Researcher: The target is a DUF4258 domain-containing protein from unclassified Candidatus Bathyarchaeota: MKPVFYSKTARGHIVFYGFPIEVLEDSIGTEKWIKIKENTYKIEFLRGGAVFTVKFAEYPDYIFVISLHKTTSKKKIKELRRRLMEGRGENCG

The starting nanobody, numbered sequentially rather than by an antibody scheme: QVQLQESGGGLVQAGGSLRLSCTTSGLTLDDYALSWFRQAPGEEREFVGAIIWIIGRTDYADSVKGRFTISRDNAKNTFYLQMNSLKTEDTAVYYCAAEDEHTIYDPESYQYWGQGTQVTVSS

This is the structural model for those sequences.
């Protein structure tokens, strides 16, 4: 995986949530990238009863993490669980 | 109040060098990408290069790679465009600009713009 660098905002969020950097970088490597704009993406994943969203930019030689956001919204958690189950091929076809 | 001010433009002969400066105020630069764009008469603004302030990494348009270099002076909130091996096609108004969405190639993502400085390369 490309080396990963962090915005000032993302560094603050990582500290505030106490989020392990290695988990964040592993998630970028394993989760489906959802395109926002030309070179920017997000990933969404479940951890510890919350949905985390990581926004990042991809450059030729590195990834730049823009922000990390946490929500405990029951609607958002339910929506993400449904999407992940569908994406993981729970049904044949 | 956010301000970006370019300086250092002028007339130079082909093959020559010129250094542009962009001094910023009113921004927390660690949150921003700072970029140079240029515009020739009757053309759209063209991306020249950018620096991601907090990490100091740069990126350039293919047309200027190897000839142009961006650097910064963090203490002065200033970044520079060193232009070497200038060609007549480099003639344009050069603008510095700032944005915080990190979609650095898209001029529409830039919130703040300088007024521009003219660079004229004569043969």
């Amino acid at each position: 995986m490309k080396p990963v660098f962090y915005s000032k905002t993302a560094r603050g969020h990582i500290v505030f949530y106490g989020f392990p950097i290695e988990v964040l970088e592993d998630s970028i490597g394993t989760e489906k990238w959802i395109k926002i704009k030309e070179n920017t993406y997000k990933i969404e994943f479940l951890r510890g009863g919350a949905v985390f969203t990581v926004k990042f930019a991809e450059y030729p030689d590195y990834i730049f993490v823009i922000s990390l956001h946490k929500t405990t919204s029951k609607k958002k958690i339910k929506e993400l669980r449904r999407r992940l189950m569908e994406g993981r091929g729970e049904n044949c076809g | 109040q956010v301000q970006l001010q370019e300086s250092g433009g002028g007339l130079v002969q082909a093959g020559g060098s010129l250094r542009l400066s962009c001094t910023t105020s009113g921004l927390t630069l660690d949150d921003y990408a700072l970029s140079w764009f240029r515009q020739a008469p009757g053309e759209e603004r063209e991306f020249v290069g950018a620096i991601i302030w907090i990490i100091g990494r740069t990126d350039y348009a293919d047309s200027v790679k190897g000839r142009f270099t961006i650097s910064r002076d963090n203490a002065k909130n200033t970044f520079y465009l060193q232009m070497n091996s200038l060609k007549t096609e480099d003639t344009a108004v050069y603008y510095c600009a700032a944005e915080d969405e990190h979609t650095i190639y898209d001029p529409e993502s830039y919130q703040y713009w300088g007024q521009g400085t003219q660079v004229t390369v004569s043969s």

Modeller: Every structure and binding outcome here is computed, not measured.

Researcher: Does His102Tyr/Tyr105Trp/Asp106His in the nanobody's CDR3 improve complementarity? His102 contacts the target's Phe64 and Ile66, with a backbone hydrogen bond to Tyr59. Tyr105 grazes Asn39, Tyr59 and Pro60; Asp106 has no steady partner.

Modeller: Yes, predicted binding improves, making this the incumbent. Tyr102 adds a backbone hydrogen bond to the target's Asn39, Trp105 rests against Asn39 and Tyr59, and His106 hydrogen-bonds to Glu38, though our Thr103 leaves Thr40. Larger rings and one less acid near Glu38 may both help.

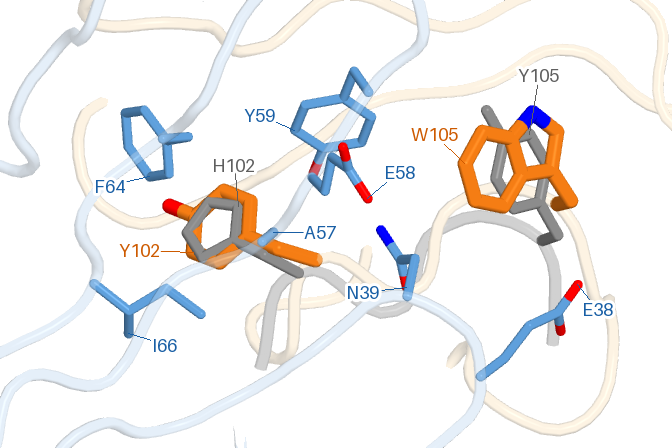
His102Tyr and Tyr105Trp near target Asn39, Tyr59 and Phe64, with old side chains gray, new ones orange and target residues blue. Throughout, dashed lines are the polar contacts of just the one model drawn; only those that persist from model to model count as bonds in the text.

Researcher: Does Tyr102Ser/Trp105Leu improve binding? Tyr102 covers the target's Phe64 and Ile66, and Trp105 its Asn39 and Tyr59.

Modeller: No, predicted binding is far worse. No reliable pose emerges, perhaps because two broad aromatic surfaces disappear together.

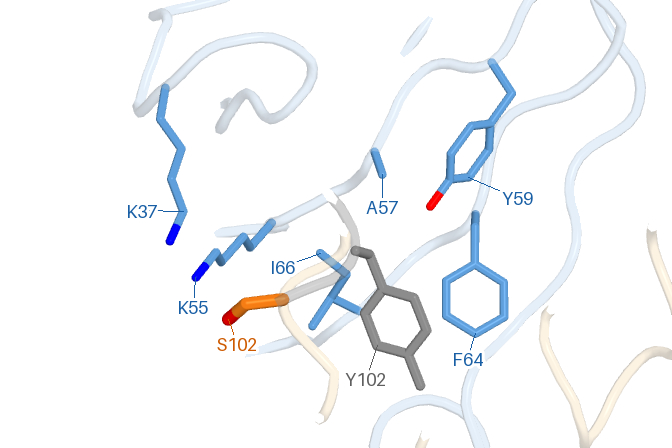
Tyr102Ser overlaid on the earlier pose, near target Tyr59, Phe64 and Ile66.

Researcher: How does Glu101Val/Tyr102Phe affect the bound state? Glu101 forms a salt bridge with the target's Lys37, while Tyr102 meets Phe64 and Ile66.

Modeller: It is greatly destabilised in the prediction, and the pose is uncertain. Valine cannot pair with lysine, a plausible cause, though our residue 102 also loses its hydroxyl.

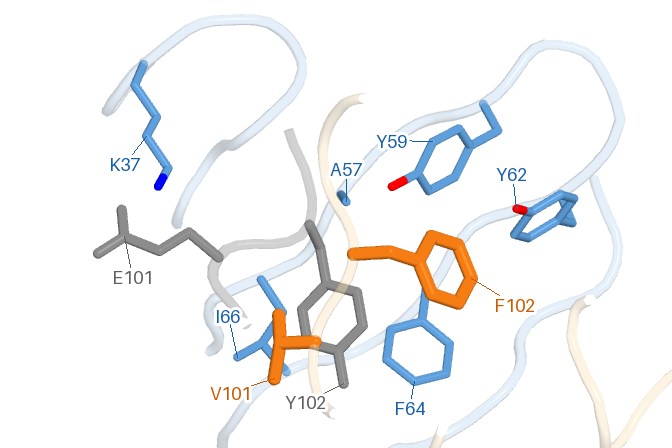
Glu101Val and Tyr102Phe near target Lys37, Phe64 and Ile66.

Researcher: Can I order Ile54Met/Tyr102Phe/Trp105Phe without losing binding? Ile54, in CDR2, touches the target's Lys8, Arg11 and Phe64; our two rings reach Phe64, Ile66, Asn39 and Tyr59.

Modeller: No, binding is predicted to drop. Phe102 keeps tyrosine's contacts, but Met54 loses the target's Phe64 and Phe105 has no steady partner. The smaller ring at 105 may lack reach.

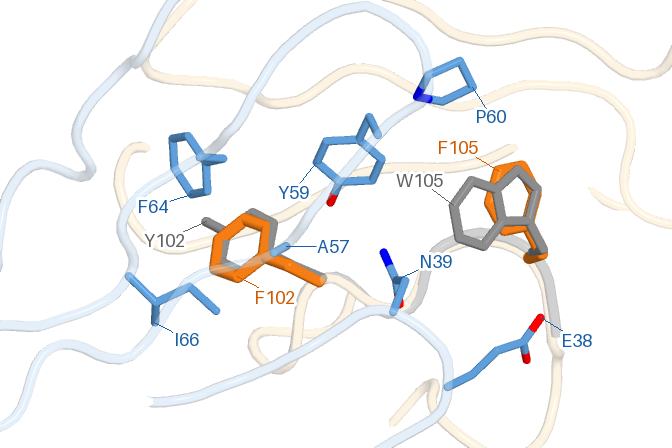
Tyr102Phe and Trp105Phe near target Asn39, Tyr59 and Phe64.

Researcher: What happens to binding with Ile55Asn? Ile55 sits against the target's Phe5, Tyr62 and Phe64.

Modeller: It is expected to fall sharply, with no dependable pose. A polar amide probably suits that aromatic patch poorly.

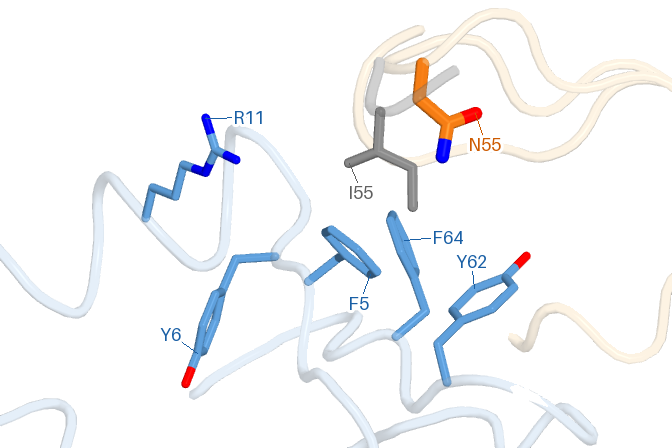
Ile55Asn near target Phe5, Tyr62 and Phe64.

Researcher: Does Arg57Lys/Thr103Ile give a better fit? Arg57 lies against the target's Phe5 and Tyr62, and Thr103 against Lys37.

Modeller: Yes, modelled binding improves, and both substitutions join the incumbent. Lys57 keeps its partners, Ile103 adds the target's Glu38, and our Ile52 gains Tyr62. Isoleucine may better cover the carbon stems of Lys37 and Glu38, though neither substitution appears alone.

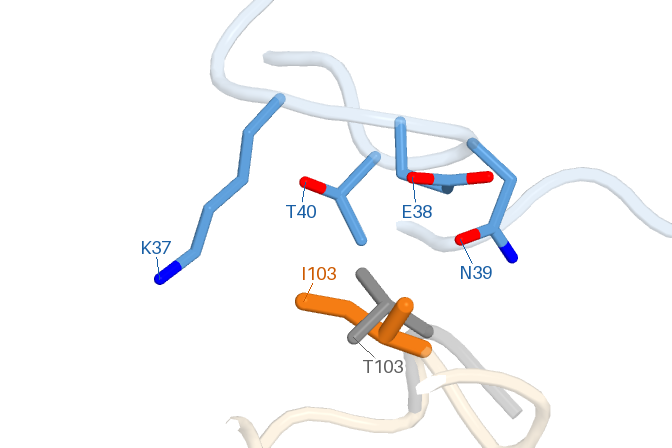
Thr103Ile near target Lys37 and Glu38.

Researcher: Does Ile54Tyr help binding? Ile54 contacts the target's Lys8, Arg11 and Phe64.

Modeller: Yes, predicted binding improves, so Tyr54 is carried forward. It trades the target's Phe64 for Ser7, and our Asp30 gains a salt bridge with Lys8. An aromatic ring plausibly suits the long, positively charged side chains of Lys8 and Arg11.

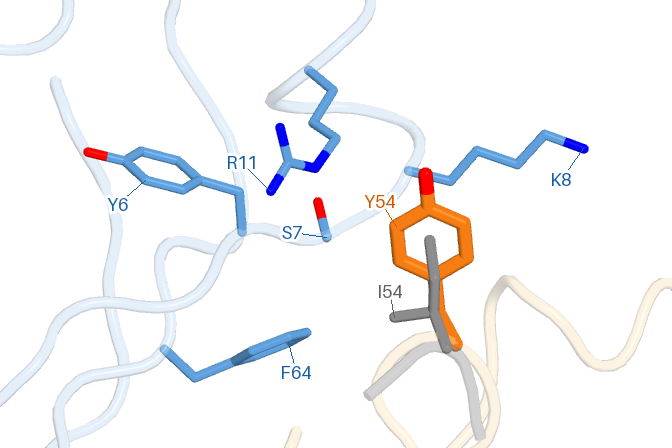
Ile54Tyr near target Ser7, Lys8 and Arg11.

Researcher: What does Tyr54Val/Glu101Asp/Tyr102Phe do to the bound state? The current residues meet the target's Ser7, Lys8 and Arg11, its Lys37, and its Phe64 and Ile66, respectively.

Modeller: The modelled complex is much less stable. Asp101 and Phe102 preserve their contacts, while Val54 touches only the target's Phe64. Leaving the Lys8 and Arg11 helix is the likeliest cost, though it isn't isolated.

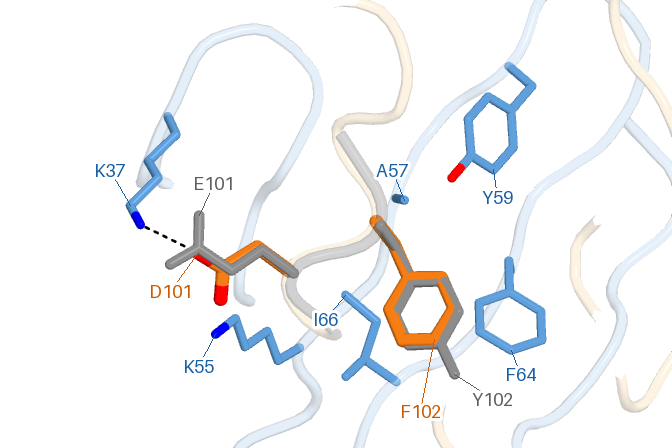
Glu101Asp and Tyr102Phe near target Lys37, Phe64 and Ile66.

Researcher: Is Tyr54Ile/Ile103Gly/Trp105Tyr safe to order? Tyr54 touches the target's Ser7, Lys8 and Arg11; Ile103, Lys37 and Glu38; Trp105, Asn39, Tyr59 and Pro60.

Modeller: No, expect a large loss of binding. The pose is unresolved. Two substitutions undo parts of earlier gains, and glycine removes a side chain and may loosen CDR3.

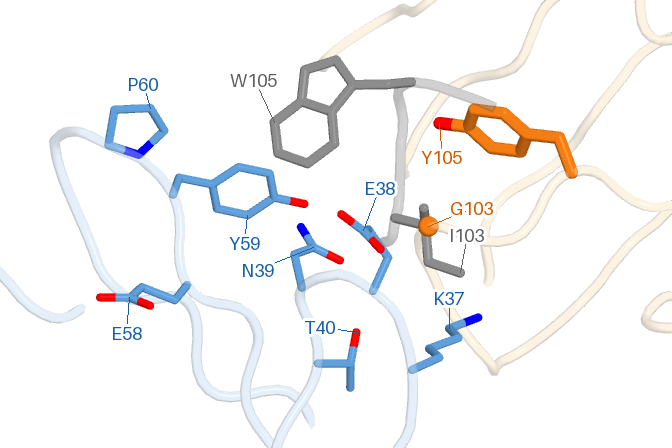
Ile103Gly and Trp105Tyr near target Lys37, Glu38, Asn39 and Tyr59.

Researcher: What happens with Asp30Ser/Tyr102Arg? Asp30, in CDR1, pairs with the target's Lys8, and Tyr102 covers Phe64 and Ile66.

Modeller: Predicted binding plunges, without a trustworthy pose. Serine gives up the charge pair, and arginine brings charge to a hydrophobic patch; either could be responsible.

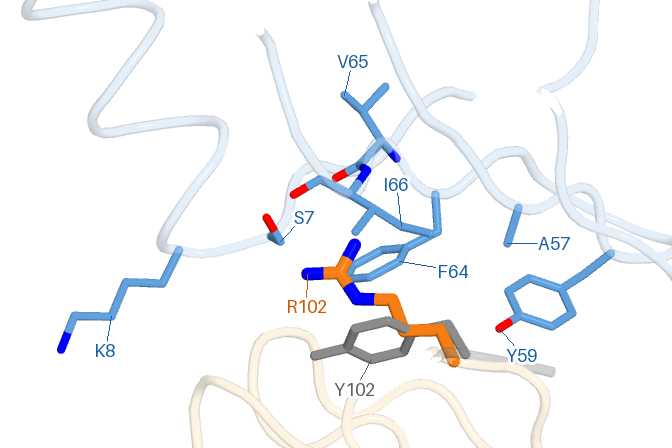
Tyr102Arg overlaid on the earlier pose, near target Phe64 and Ile66.

Researcher: Does Asp30Asn/Asp31Asn/Tyr54Phe improve complementarity? Asp30 pairs with the target's Lys8, Asp31 brushes Thr9, and Tyr54 meets Ser7, Lys8 and Arg11.

Modeller: No, computed binding worsens greatly, and no clear pose appears. Removing two negative charges near a basic helix may matter, as may the missing hydroxyl.

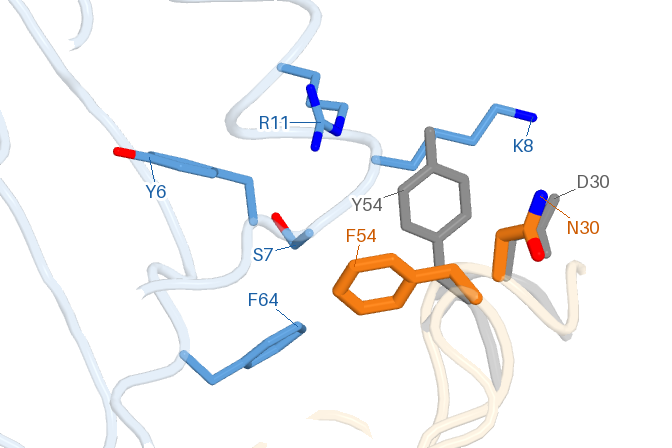
Asp30Asn and Tyr54Phe overlaid on the earlier pose, near target Lys8 and Arg11.

Researcher: Does Glu101Asp/Tyr102Ile/Ile103Ser improve binding? This stretch contacts the target's Lys37, Glu38, Phe64 and Ile66, and hydrogen-bonds to Asn39 and Tyr59.

Modeller: No, it is predicted to bind far worse, with no settled pose. Asp101 kept its salt bridge earlier, so I suspect the lost bulk at our 102 and 103.

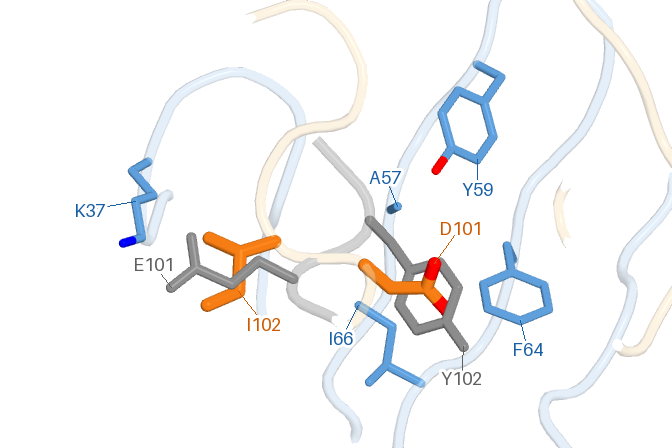
Glu101Asp and Tyr102Ile overlaid on the earlier pose, near target Lys37 and Phe64.

Researcher: How would you characterise the bound state with Ile55Leu? Ile55 now touches the target's Phe5 and Phe64.

Modeller: It is severely destabilised in the model, with no convincing pose. Leucine is similarly hydrophobic but branches further out, so together with the asparagine result this suggests that isoleucine's shape matters.

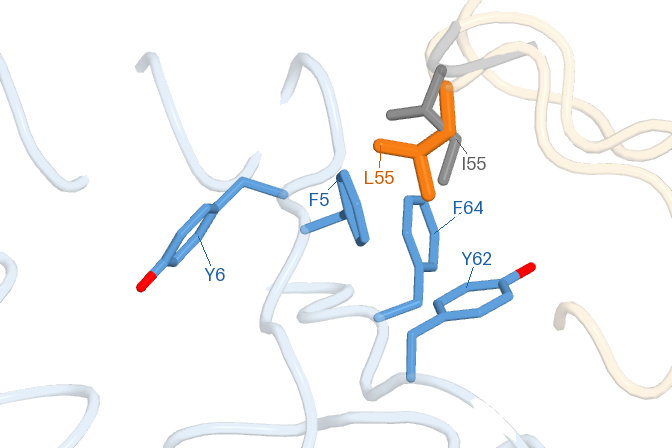
Ile55Leu overlaid on the earlier pose, near target Phe5 and Phe64.

Researcher: Can I order Ile52Arg/His106Ser without worrying? Ile52 nestles against the target's Tyr59, Tyr62 and Phe64; His106 touches and hydrogen-bonds to Glu38.

Modeller: No, predicted binding drops steeply. Our Arg52 and Asp59 both hydrogen-bond to the target's Tyr62, but Arg52 loses Tyr59, and Ser106 keeps only the hydrogen bond to Glu38. The new polar contacts apparently cannot replace the lost packing.

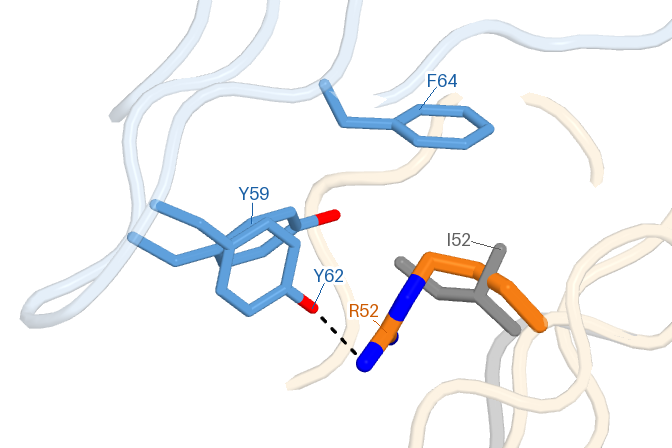
Ile52Arg near target Tyr59, Tyr62 and Phe64.

Researcher: What becomes of binding with Asp31Thr? Asp31 only skims the target's Thr9.

Modeller: The prediction is a large decline. Thr31 has no steady partner, and so small a change in contacts doesn't explain it. Longer-range attraction to the basic helix might contribute.

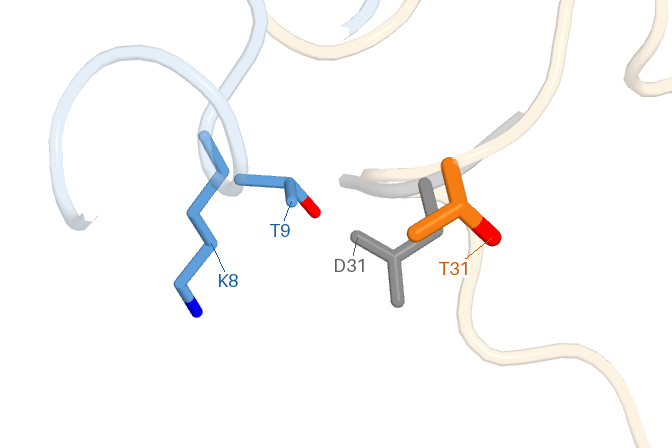
Asp31Thr near target Lys8 and Thr9.

Researcher: Does Asp30Gly improve the fit? Asp30 leans on the target's Lys8 and forms a salt bridge with it.

Modeller: No, modelled binding is far weaker. Gly30 makes no lasting contact, and our His106 loses its hydrogen bond to the target's Glu38. The charge pair may help position the whole nanobody.

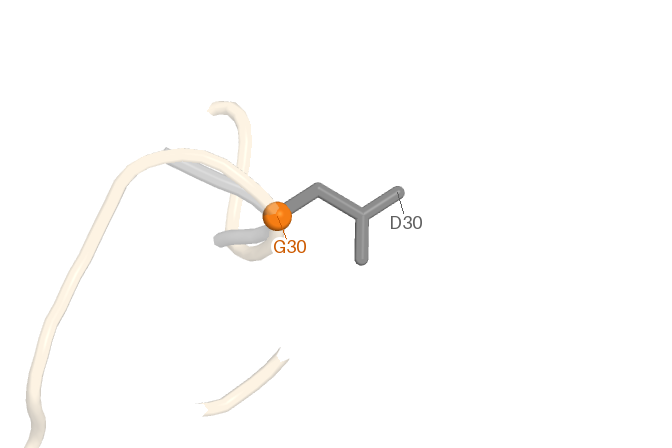
Asp30Gly, with the old binder laid onto the new pose and no target residue close enough to draw.

Researcher: Does Asp30Glu/Tyr102Arg strengthen binding? Again, Asp30 pairs with the target's Lys8 and Tyr102 covers Phe64 and Ile66.

Modeller: No, predicted binding is much worse and the pose indeterminate. Keeping an acid at our 30 doesn't rescue Arg102, which casts suspicion on arginine, although glutamate's extra length could also hurt.

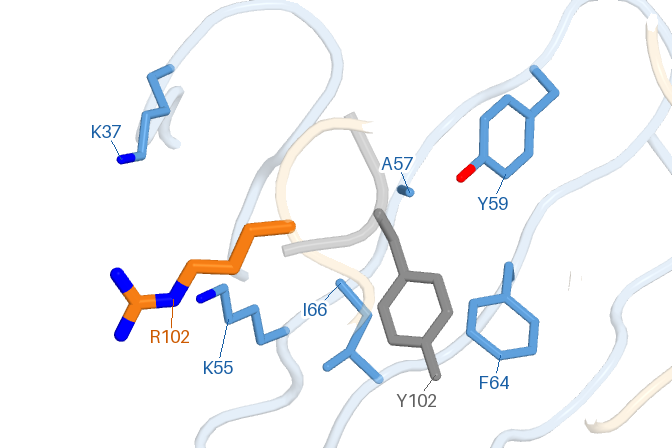
Tyr102Arg overlaid on the earlier pose, near target Tyr59, Phe64 and Ile66.

Researcher: How does Tyr102Ser alone affect the bound state? Tyr102 contacts the target's Phe64 and Ile66, with backbone hydrogen bonds to Asn39 and Tyr59.

Modeller: It is heavily destabilised in the prediction, leaving no credible pose. Serine could still make backbone bonds, so the missing ring is the probable cause.

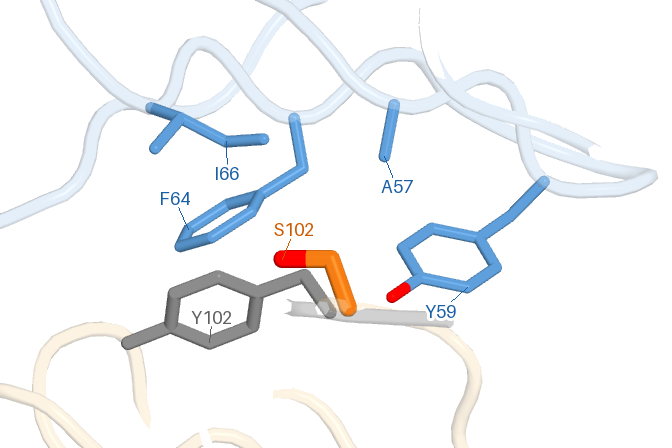
Tyr102Ser near target Tyr59, Phe64 and Ile66.

Researcher: Which design is best overall?

Modeller: The incumbent, carrying Ile54Tyr/Arg57Lys/His102Tyr/Thr103Ile/Tyr105Trp/Asp106His, has a confidently modelled interface and far better predicted binding than the start: QVQLQESGGGLVQAGGSLRLSCTTSGLTLDDYALSWFRQAPGEEREFVGAIIWYIGKTDYADSVKGRFTISRDNAKNTFYLQMNSLKTEDTAVYYCAAEDEYIIWHPESYQYWGQGTQVTVSS

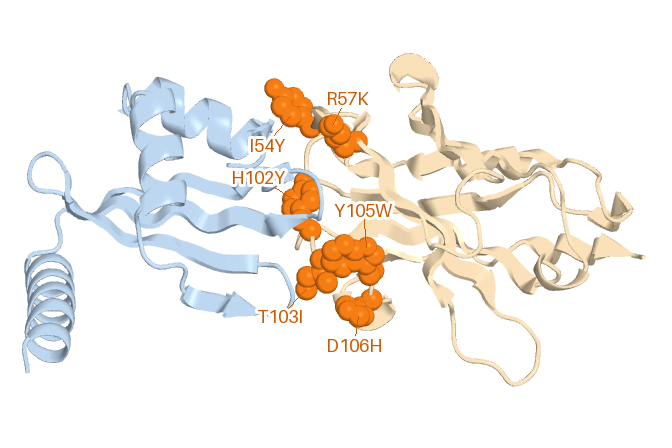
The final complex, target pale blue and binder pale orange, with side chains that differ from the start as orange spheres.

Researcher: What does this target want from a binder?

Modeller: The predictions favor covering its hydrophobic patch of Phe5, Tyr59, Tyr62, Phe64 and Ile66 with the binder's Ile52, Ile55, Lys57, Ile104 and an aromatic ring at 102, ideally tyrosine. Around the target's Ser7, Lys8 and Arg11, they favor Tyr54 and Asp30, with Asp31 retained nearby. Along its Lys37, Glu38 and Asn39, they favor Glu101, Ile103, Trp105 and His106, though these are only assessed in combinations.

They disfavor shrinking the binder's rings, removing its acids near the target's lysines, and putting arginine at 52 or 102. At 55, even leucine is predicted to be a poor substitute for isoleucine.